The starting design is a 70-residue minibinder that lays two helices, joined by a short loop, against a HIRAN domain-containing protein from Anaerolinea.

Target sequence: MTRGNLMDSRRDFLKALLGMVAGTIIAPIARKKIPSRQKIVLLETHVAGFQYHEGMRRGVAKTLKSGVPLKLVREPQNLYDENAIAVHTLQGQHLGYIPRSLNEIPARIADQGIPLEAKVVKFHPRNEPWERLLIRVYQVIPEEEIL

Starting binder: QEEDGYREFELEFRGRRFTVRVPSEVDPGEIERFKRNMRRLEKHTPLEGYLALIRQFVRRAARRRRRRRQ

Modelled complex:
């Protein structure tokens, strides 16, 4: 049994309203669909194990501002968790991991060759270590492959 | 409810139910594992991402079916 289309119309309406205000070419980039990568938010989570890694160093912690890109490193050979995904700065500093309770699907996506990206959402240096670094994780899919 | 060659199951996202249809060859344990993971992700994932994960699960199952028949 399928549900009605109530959800679809509400979100599409809000987006269409924004475009209708201009009624012009103000949003032509999104409409023309120049070959680009589509990013879909998979999850937001605090980084696990932060207290054991380089983000505890003041010099590294200072760099963890909102919007800063991070690197996700798949560790399929990790002896404690075959689904382990490490979180690094772009400079290679290890910050911790995606929580084990949340990592199975992201790990499978990465193992299929779909790129994962992450960014800092917030960094709260005075919180407990497991609540200091909030990140957002994206899967990156070429628009042509979504078909 | 099940049909020829397919199996259905339900997921719930913030009070909304979704019916998912997969090839019947998909192991029931794999379905329960997927449902568990999706429940864990519910508070961490926006609706668009949640739906994308469902589509990817279905697409992967369909690719496995095609490979077995080739």
């Amino acid at each position: 049994m399928t549900r009605g289309n109530l959800m679809d119309s509400r979100r599409d309406f809000l987006k269409a309203l924004l475009g209708m205000v201009a009624g012009t070419i103000i949003a032509p980039i999104a409409r023309k669909k120049i070959p680009s990568r589509q990013k879909i938010v998979l999850l937001e989570t605090h980084v696990a194990g932060f207290q054991y890694h380089e983000g505890m160093r003041r010099g590294v912690a200072k760099t963890l501002k909102s919007g800063v890109p991070l690197k996700l490193v798949r560790e399929p050979q990790n002896l404690y968790d075959e689904n382990a995904i490490a979180v690094h700065t772009l400079q290679g500093q290890h910050l911790g991991y995606i929580p084990r309770s949340l990592n199975e699907i992201p790990a499978r996506i990465a193992d299929q060759g779909i790129p994962l990206e992450a960014k800092v959402v917030k960094f709260h240096p005075r919180n407990e270590p497991w609540e200091r670094l909030l990140i957002r994780v994206y899967q990156v899919i070429p628009e042509e492959e979504i078909l | 409810q099940e049909e020829d060659g397919y199996r259905e199951f339900e997921l719930e996202f913030r009070g909304r139910r979704f019916t998912v249809r997969v090839p019947s060859e998909v192991d029931p344990g794999e379905i329960e594992r997927f449902k568990r993971n999706m429940r864990r992700l519910e508070k961490h994932t926006p609706l668009e991402g949640y739906l994308a994960l469902i589509r990817q699960f279905v697409r992967r199952a369909a690719r496995r079916r095609r490979r077995r028949r080739q």

The binder's first helix rests on target Ser101, Leu102, Glu104 and Ile105. Its end and the loop follow the target strand from Val41 to Glu44, and the second helix crosses target Ile40, Leu42 and Gln139.

All structures and binding effects here are computed predictions, not laboratory measurements. Each candidate is made from and compared with the template, the best design so far. Its changes are dropped unless it becomes the new template.

## Candidate 1

In Arg40→Leu/Arg60→Glu, binder Arg40 starts against target Ser101, and binder Arg60 near the like-charged target Arg108. With the starting design as the baseline, the pair raises predicted affinity and becomes the template. Leu40 only grazes the target, while Glu60 rests on target Gln112. Binder Glu30 gains a salt bridge to target Arg108, and binder Gln56 moves its hydrogen bond from target Gln139 to Gln112. Relief of charge repulsion is a plausible cause, though neither change is tested alone.

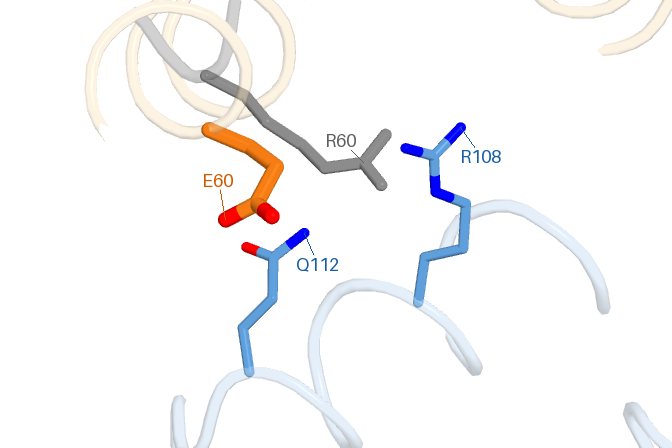
Arg60→Glu beside target Arg108 and Gln112, with the old side chain gray, the new one orange and target residues blue. Dashes in these pictures mark polar contacts in a single prediction; the text follows the consensus of the predictions, so the two can differ.

## Candidate 2

Asn37→Asp/Gln56→Ile replaces two binder amides, hydrogen-bonded to target Glu104 and Gln112 respectively. When these changes enter the template, predicted binding is greatly weakened, and no reliable pose emerges. Aspartate would probably repel target Glu104, and isoleucine's side chain cannot hydrogen-bond.

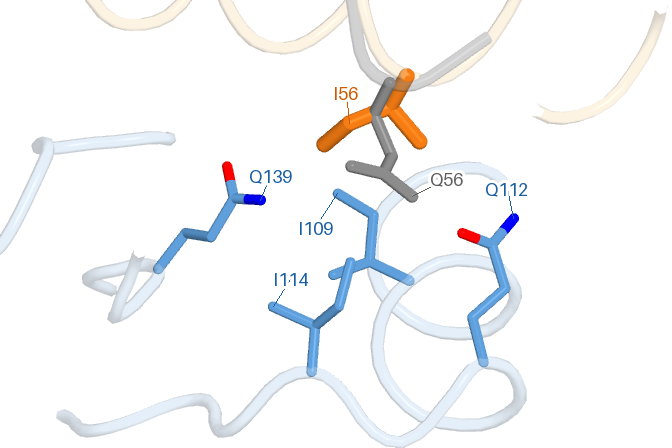
Gln56→Ile near target Ile109, Gln112, Ile114 and Gln139.

## Candidate 3

Thr45→Ala/Glu60→Arg alters the binder's loop threonine, which hydrogen-bonds to the backbone of target Leu42, and the glutamate on target Gln112. Predicted affinity is far lower than the template's. Ala45 hardly reaches the strand, Arg60 presses against target Arg108, and binder Glu30 loses its salt bridge. Both the missing hydroxyl and the restored repulsion may contribute.

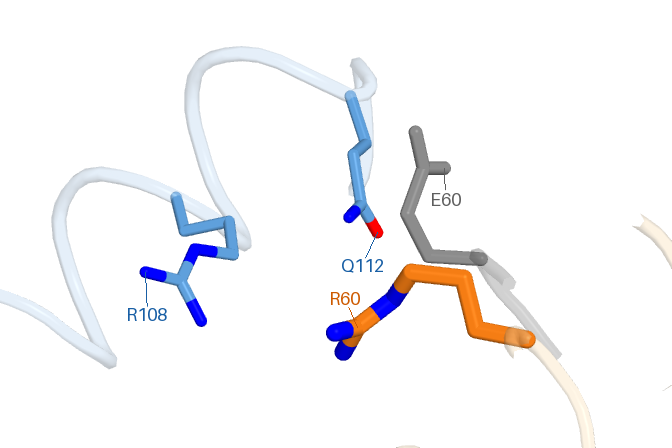
Glu60→Arg beside target Arg108 and Gln112.

## Candidate 4

In Leu47→Ile/Glu60→Ile, binder Leu47 has no lasting target contact, and Glu60 lies on target Gln112. Against the template, these changes sharply lower predicted affinity. Ile47 stays clear and Ile60 still meets target Gln112, but the binder shifts and its Leu41 leaves target Ile105. This suggests that position 60 benefits from negative charge near target Arg108, beyond simply lacking a positive one.

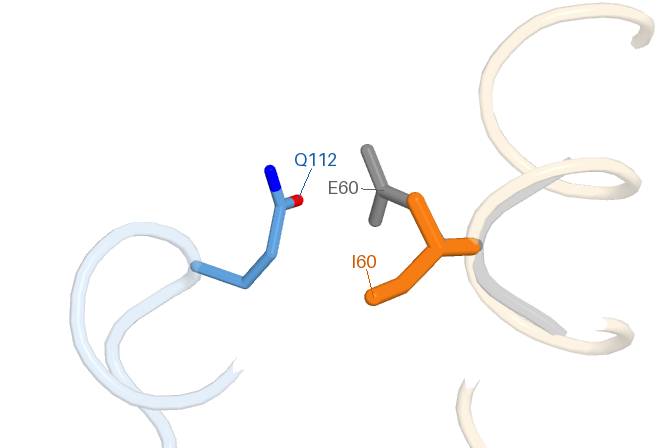
Glu60→Ile at target Gln112, with the old binder laid onto the new pose.

## Candidate 5

Phe34→Leu/Leu40→Arg changes a binder ring resting on target Ile105 and a leucine skimming target Ser101 and Leu102. With both introduced, modelled binding is weakened. Arg40 regains target Ser101, but Leu34 scarcely reaches target Ile105, and binder Met38 and Leu41 lose it too. The ring may hold this hydrophobic cluster together.

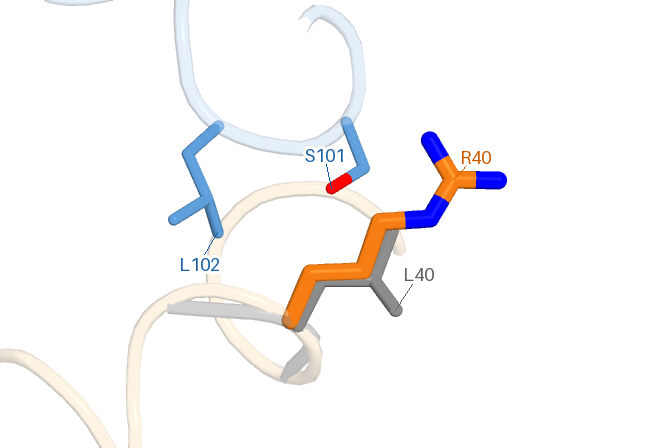
Leu40→Arg near target Ser101 and Leu102, with the old binder superposed on the new pose.

## Candidate 6

In Asn37→Leu/Glu48→Asn, binder Asn37 hydrogen-bonds to target Glu104, and Glu48 lies against target Ile40. This candidate's predicted affinity is lower than the template's. Leu37 keeps the packing on target Glu104 and Ile105 without the hydrogen bond, and Asn48 only brushes target Ile40. Depriving a carboxylate of its donor is one likely cost.

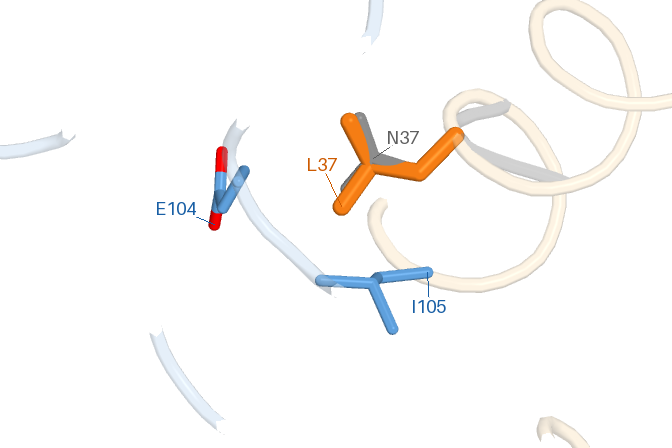
Asn37→Leu at target Glu104 and Ile105, with the old binder laid onto the new pose.

## Candidate 7

Glu30→Gln/Leu41→Gln/Arg55→Lys alters the binder's salt bridge to target Arg108, a leucine nestled among target Leu43, Leu102 and Ile105, and an arginine at the edge of target Ile40. Relative to the template, the trio greatly lowers predicted affinity and leaves the pose unresolved. A polar amide probably suits that hydrophobic pocket poorly, and the lost charge may add to the cost.

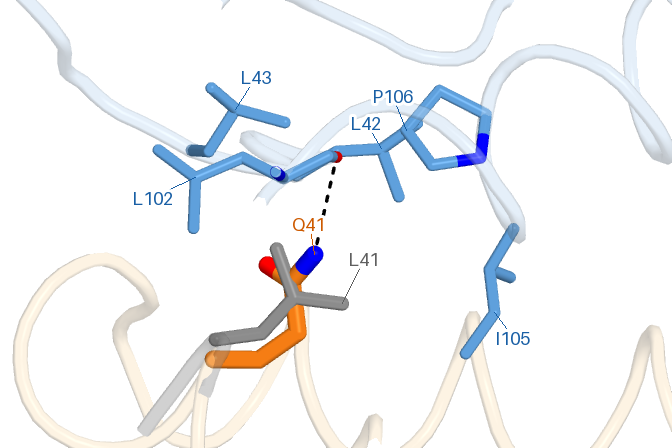
Leu41→Gln among target Leu43, Leu102 and Ile105.

## Candidate 8

In Met38→Val/Pro46→Leu/Arg59→Asn, the old binder residues touch target Ile105, rest on target Val41 and form a salt bridge with target Glu145, respectively. When all three are changed, predicted binding is much weaker. The binder shifts, Val38 only grazes target Ile105, and Leu46 and Asn59 find no lasting partner. With losses at three separate sites, no single cause stands out.

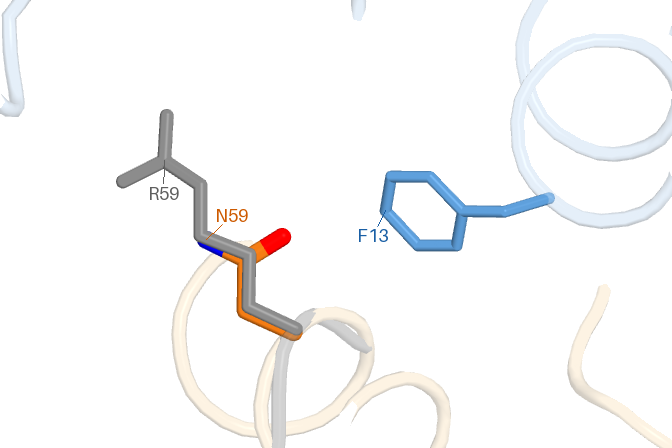
Arg59→Asn near target Phe13, with the old binder superposed on the new pose.

## Candidate 9

His44→Ile/Pro46→Ala/Arg63→Ile replaces a binder histidine hydrogen-bonded to the backbone of target Glu44, the proline on target Val41, and an arginine skimming target Gln112. Computed affinity is far below the template's, with no dependable pose. The binder's His44 bonds through both backbone and side chain, and isoleucine could keep only the former, which may loosen the hold on the strand.

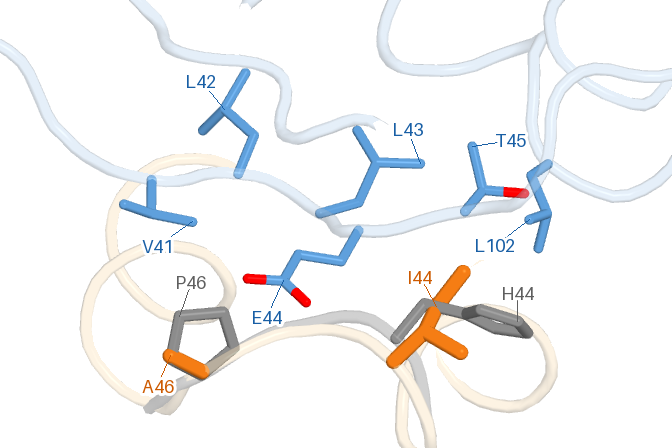
His44→Ile and Pro46→Ala along target Val41 to Thr45, with the variant laid onto the earlier design's pose.

## Candidate 10

Leu41→Gln/Pro46→Ala changes the binder leucine among target Leu43, Leu102 and Ile105, and the proline on target Val41. With the template as the baseline, the pair greatly lowers predicted affinity, and no credible pose is found. Burying glutamine is again suspect, though alanine may also loosen the loop.

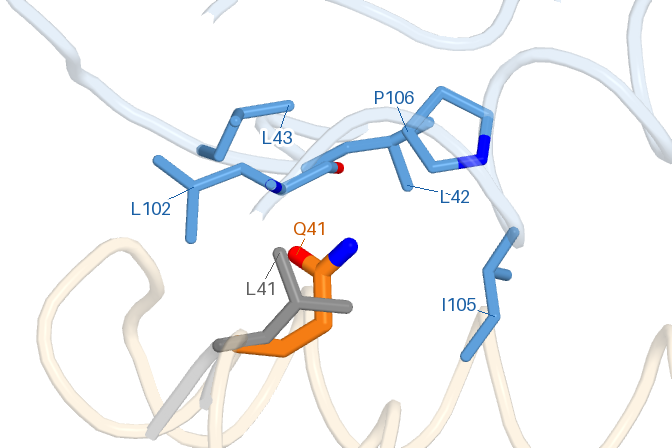
Leu41→Gln near target Leu43, Leu102 and Ile105, with the variant laid onto the earlier design's pose.

## Candidate 11

In Leu47→Phe/Leu53→Ile/Arg55→Ile, binder Leu47 is off the interface, Leu53 touches target Leu42 and Ile105, and Arg55 brushes target Met1 and Ile40. Once these are introduced, predicted binding is essentially unchanged, and the template stays. Despite a shifted pose, Ile53 keeps both partners, apparently an adequate hydrophobic substitute. Phe47 remains uninvolved, and Ile55 just reaches target Leu18.

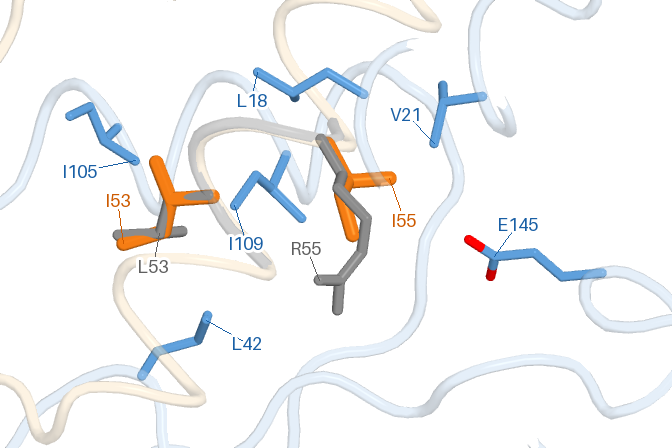
Leu53→Ile and Arg55→Ile near target Leu18, Leu42 and Ile105, with the old binder laid onto the new pose.

## Candidate 12

Glu48→Asn/Gln56→Asn shortens the binder glutamate on target Ile40 and the glutamine that touches target Ile109 and Ile114 and hydrogen-bonds to Gln112. Predicted affinity is higher, and this candidate becomes the template. Asn48 only brushes target Ile40, while Asn56 keeps target Ile109 and hydrogen-bonds to Gln139. The shorter amide may fit that partner better. Asn48 also appears in candidate 6, which is predicted to be weaker, so it does not guarantee a gain.

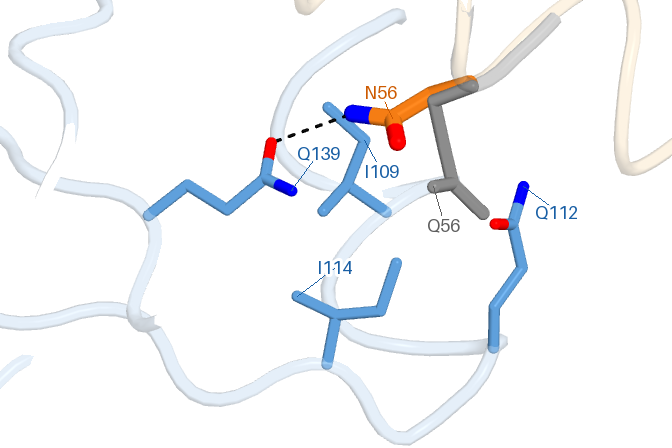
Gln56→Asn among target Ile109, Gln112, Ile114 and Gln139.

## Candidate 13

In Leu40→Met/Leu41→Tyr, binder Leu40 skims target Ser101 and Leu102, and Leu41 occupies the neighbouring pocket. Against the template, the pair sharply lowers predicted affinity. Met40 stays peripheral, while Tyr41 keeps leucine's partners and adds a hydrogen bond to the backbone of target Leu102. The contacts do not explain the drop, though the ring may be too bulky.

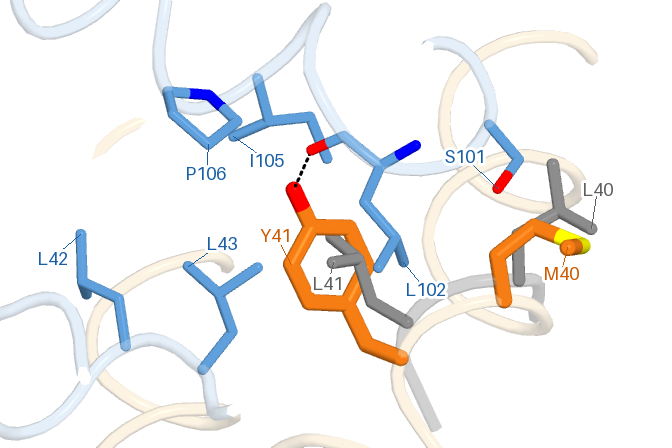
Leu41→Tyr and Leu40→Met near target Leu43, Ser101, Leu102 and Ile105.

## Candidate 14

Phe34→Leu/Leu53→Ser shrinks the binder residues lying on target Ile105 and Leu42, respectively. When both enter the template, modelled binding is greatly weakened. The pose moves, Leu34 loses contact, Ser53 scarcely reaches the target, and binder Leu41 leaves target Leu102. The smaller side chains probably leave the hydrophobic centre underfilled.

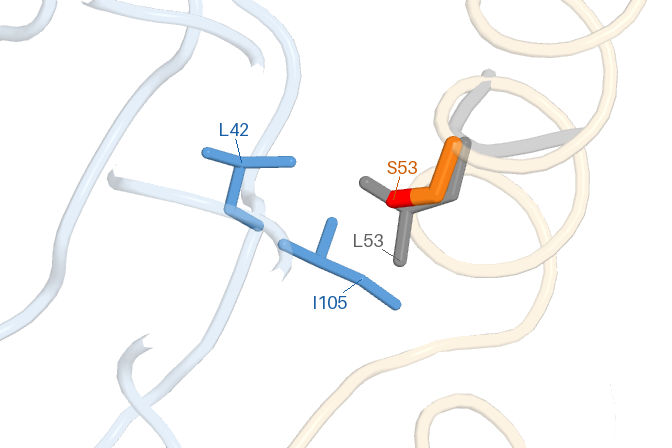
Leu53→Ser near target Leu42 and Ile105, with the old binder superposed on the new pose.

## Candidate 15

In Ala52→Leu/Arg55→Tyr/Ala62→Glu, binder Ala52 rests on target Ile40, Arg55 grazes it, and Ala62 has no regular partner. Predicted affinity is higher, making this the new template. In a shifted pose, Leu52 reaches target Leu17, Ile40, Leu42, Gln139 and Ile141. Tyr55 lies on target Arg10, Phe13 and Leu14, and Glu62 brushes target Arg10. Binder Asn48 now touches target Leu17 and Met20 and hydrogen-bonds to the former's backbone. The gain likely comes from burying hydrophobic surface on the target's N-terminal helix.

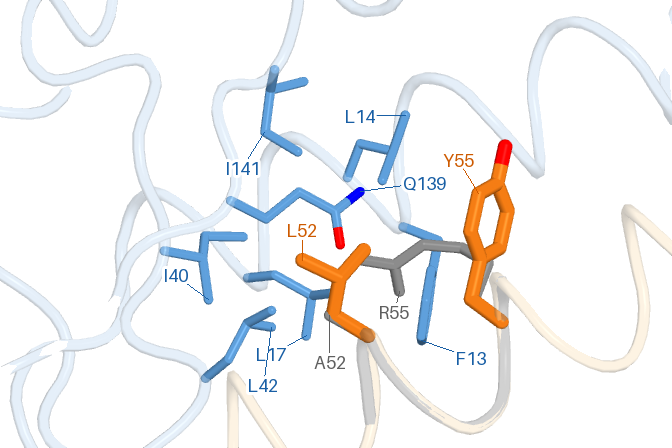
Ala52→Leu and Arg55→Tyr near target Phe13, Leu14, Leu17 and Ile40, with the old binder laid onto the new pose.

## Candidate 16

Phe34→Trp/Pro46→Leu/Asn48→Ile changes binder residues on target Ile105, on Val41, and on Leu17 and Met20, respectively. The trio keeps predicted affinity near baseline, so the template stays. Trp34 still covers target Ile105, and Leu46 grazes target Val41. Ile48 gives up the hydrogen bond but adds target Ile40, which may compensate. Leu46 is tolerated here, hinting that the other changes mattered in candidate 8.

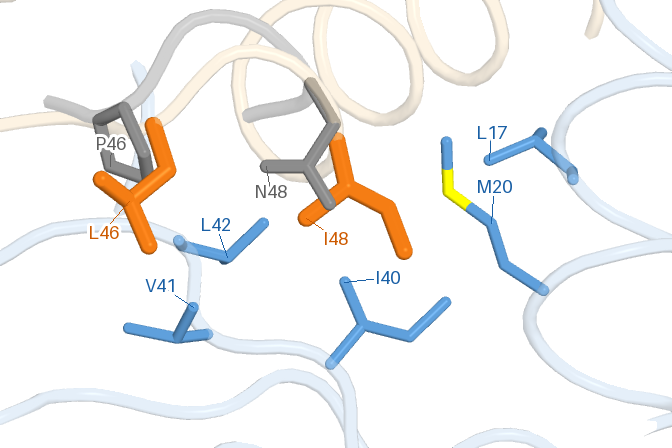
Asn48→Ile and Pro46→Leu near target Leu17, Met20, Ile40 and Val41.

## Candidate 17

Leu41→Tyr/His44→Thr alters the binder's pocket leucine, beside target Leu102, and the histidine bonded to target Glu44. With these introduced, predicted binding is much weaker. The binder shifts, and Tyr41 reaches target Pro106 and bonds to the backbone of target Leu102. Thr44 makes none of histidine's hydrogen bonds, and binder Asn48 leaves target Leu17. A crowded pocket and a released strand could both contribute.

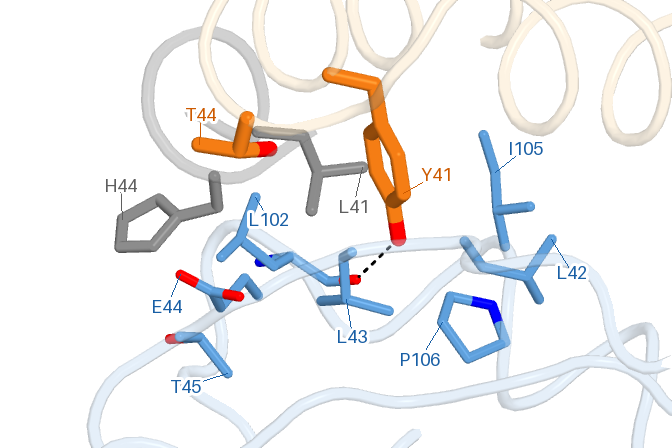
Leu41→Tyr and His44→Thr near target Leu43, Glu44, Leu102 and Pro106.

## Candidate 18

In Leu52→Met/Tyr55→Arg/Asn56→Arg, binder Leu52 and Tyr55 touch the target's N-terminal helix, and Asn56 hydrogen-bonds to target Gln139. Computed affinity is lower than the template's. The pose moves: Met52 keeps only target Ile40 and Ile141, Arg55 turns to target Glu145 and Leu147, and Arg56 rests on target Ile109. Binder Asn48 also leaves the N-terminal helix, and losing that surface probably outweighs the new contacts.

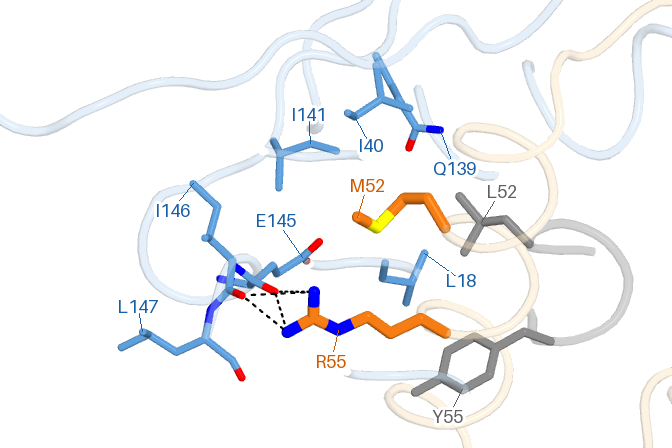
Leu52→Met and Tyr55→Arg near target Ile40, Ile141, Glu145 and Leu147, with the old binder laid onto the new pose.

## Candidate 19

Leu41→Val/Leu52→Ser/Arg59→Tyr replaces the binder leucines centred on target Leu102 and Leu42, and an arginine paired with target Glu145 but close to target Arg10. Relative to the template, the changes greatly lower predicted affinity. In a displaced pose, Val41 keeps only target Leu102, Ser52 trades its packing for a hydrogen bond to target Gln139, and Tyr59 finds no partner. Underfilling both hydrophobic sites is the likely cost.

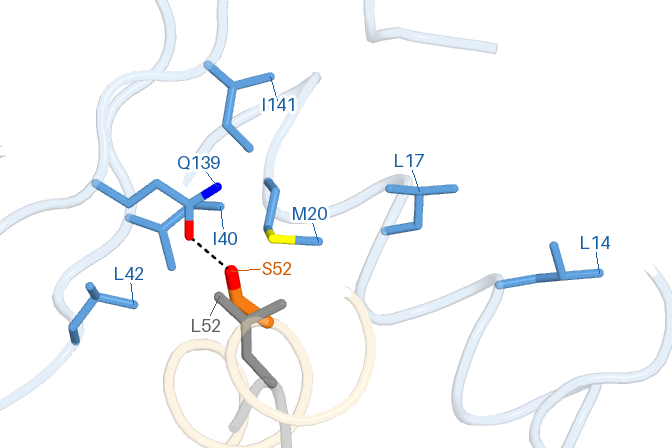
Leu52→Ser among target Leu17, Ile40, Leu42, Gln139 and Ile141.

## What this target wants

Candidate 15 is the best design overall, with a confidently modelled interface and much stronger predicted binding than the start. Its full set of changes from the starting binder is Arg40→Leu/Glu48→Asn/Ala52→Leu/Arg55→Tyr/Gln56→Asn/Arg60→Glu/Ala62→Glu.

Final binder: QEEDGYREFELEFRGRRFTVRVPSEVDPGEIERFKRNMRLLEKHTPLNGYLLLIYNFVREAERRRRRRRQ

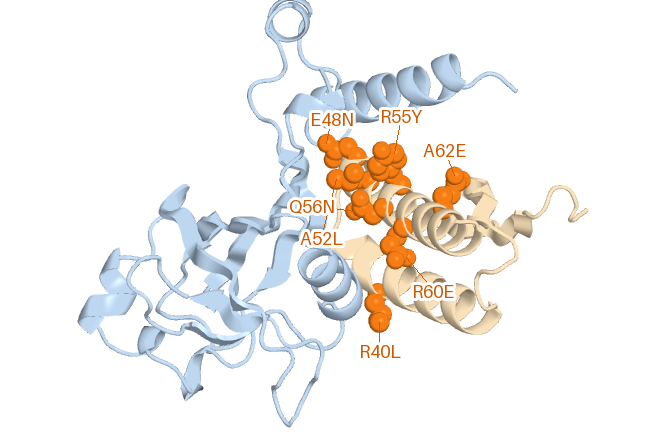
The final complex, with the target pale blue, the binder pale orange and side chains that differ from the start shown as orange spheres.

Because changes always come in groups, preferences at single positions remain inferences. The predictions favor a well-filled hydrophobic centre: leucine at binder position 41 among target Leu43, Leu102 and Ile105, an aromatic ring at 34 over target Ile105, and leucine or isoleucine at 53 on target Leu42. They also favor binder Leu52 and Tyr55 extending that surface to target Phe13, Leu14 and Leu17.

Around this centre, they favor binder Asn37 bonding to target Glu104, binder His44 and Thr45 holding the target strand's backbone, and a short amide at 56 facing target Gln139. Glutamates at binder positions 30 and 60 suit target Arg108, with which both form salt bridges in the best design. Binder position 48 appears to accept asparagine or isoleucine.

The predictions argue against glutamine, tyrosine or valine at binder position 41, leucine at 34, serine at 52 or 53, loss of the hydrogen-bonding side chains at 37, 44 and 45, and a positive charge facing target Arg108.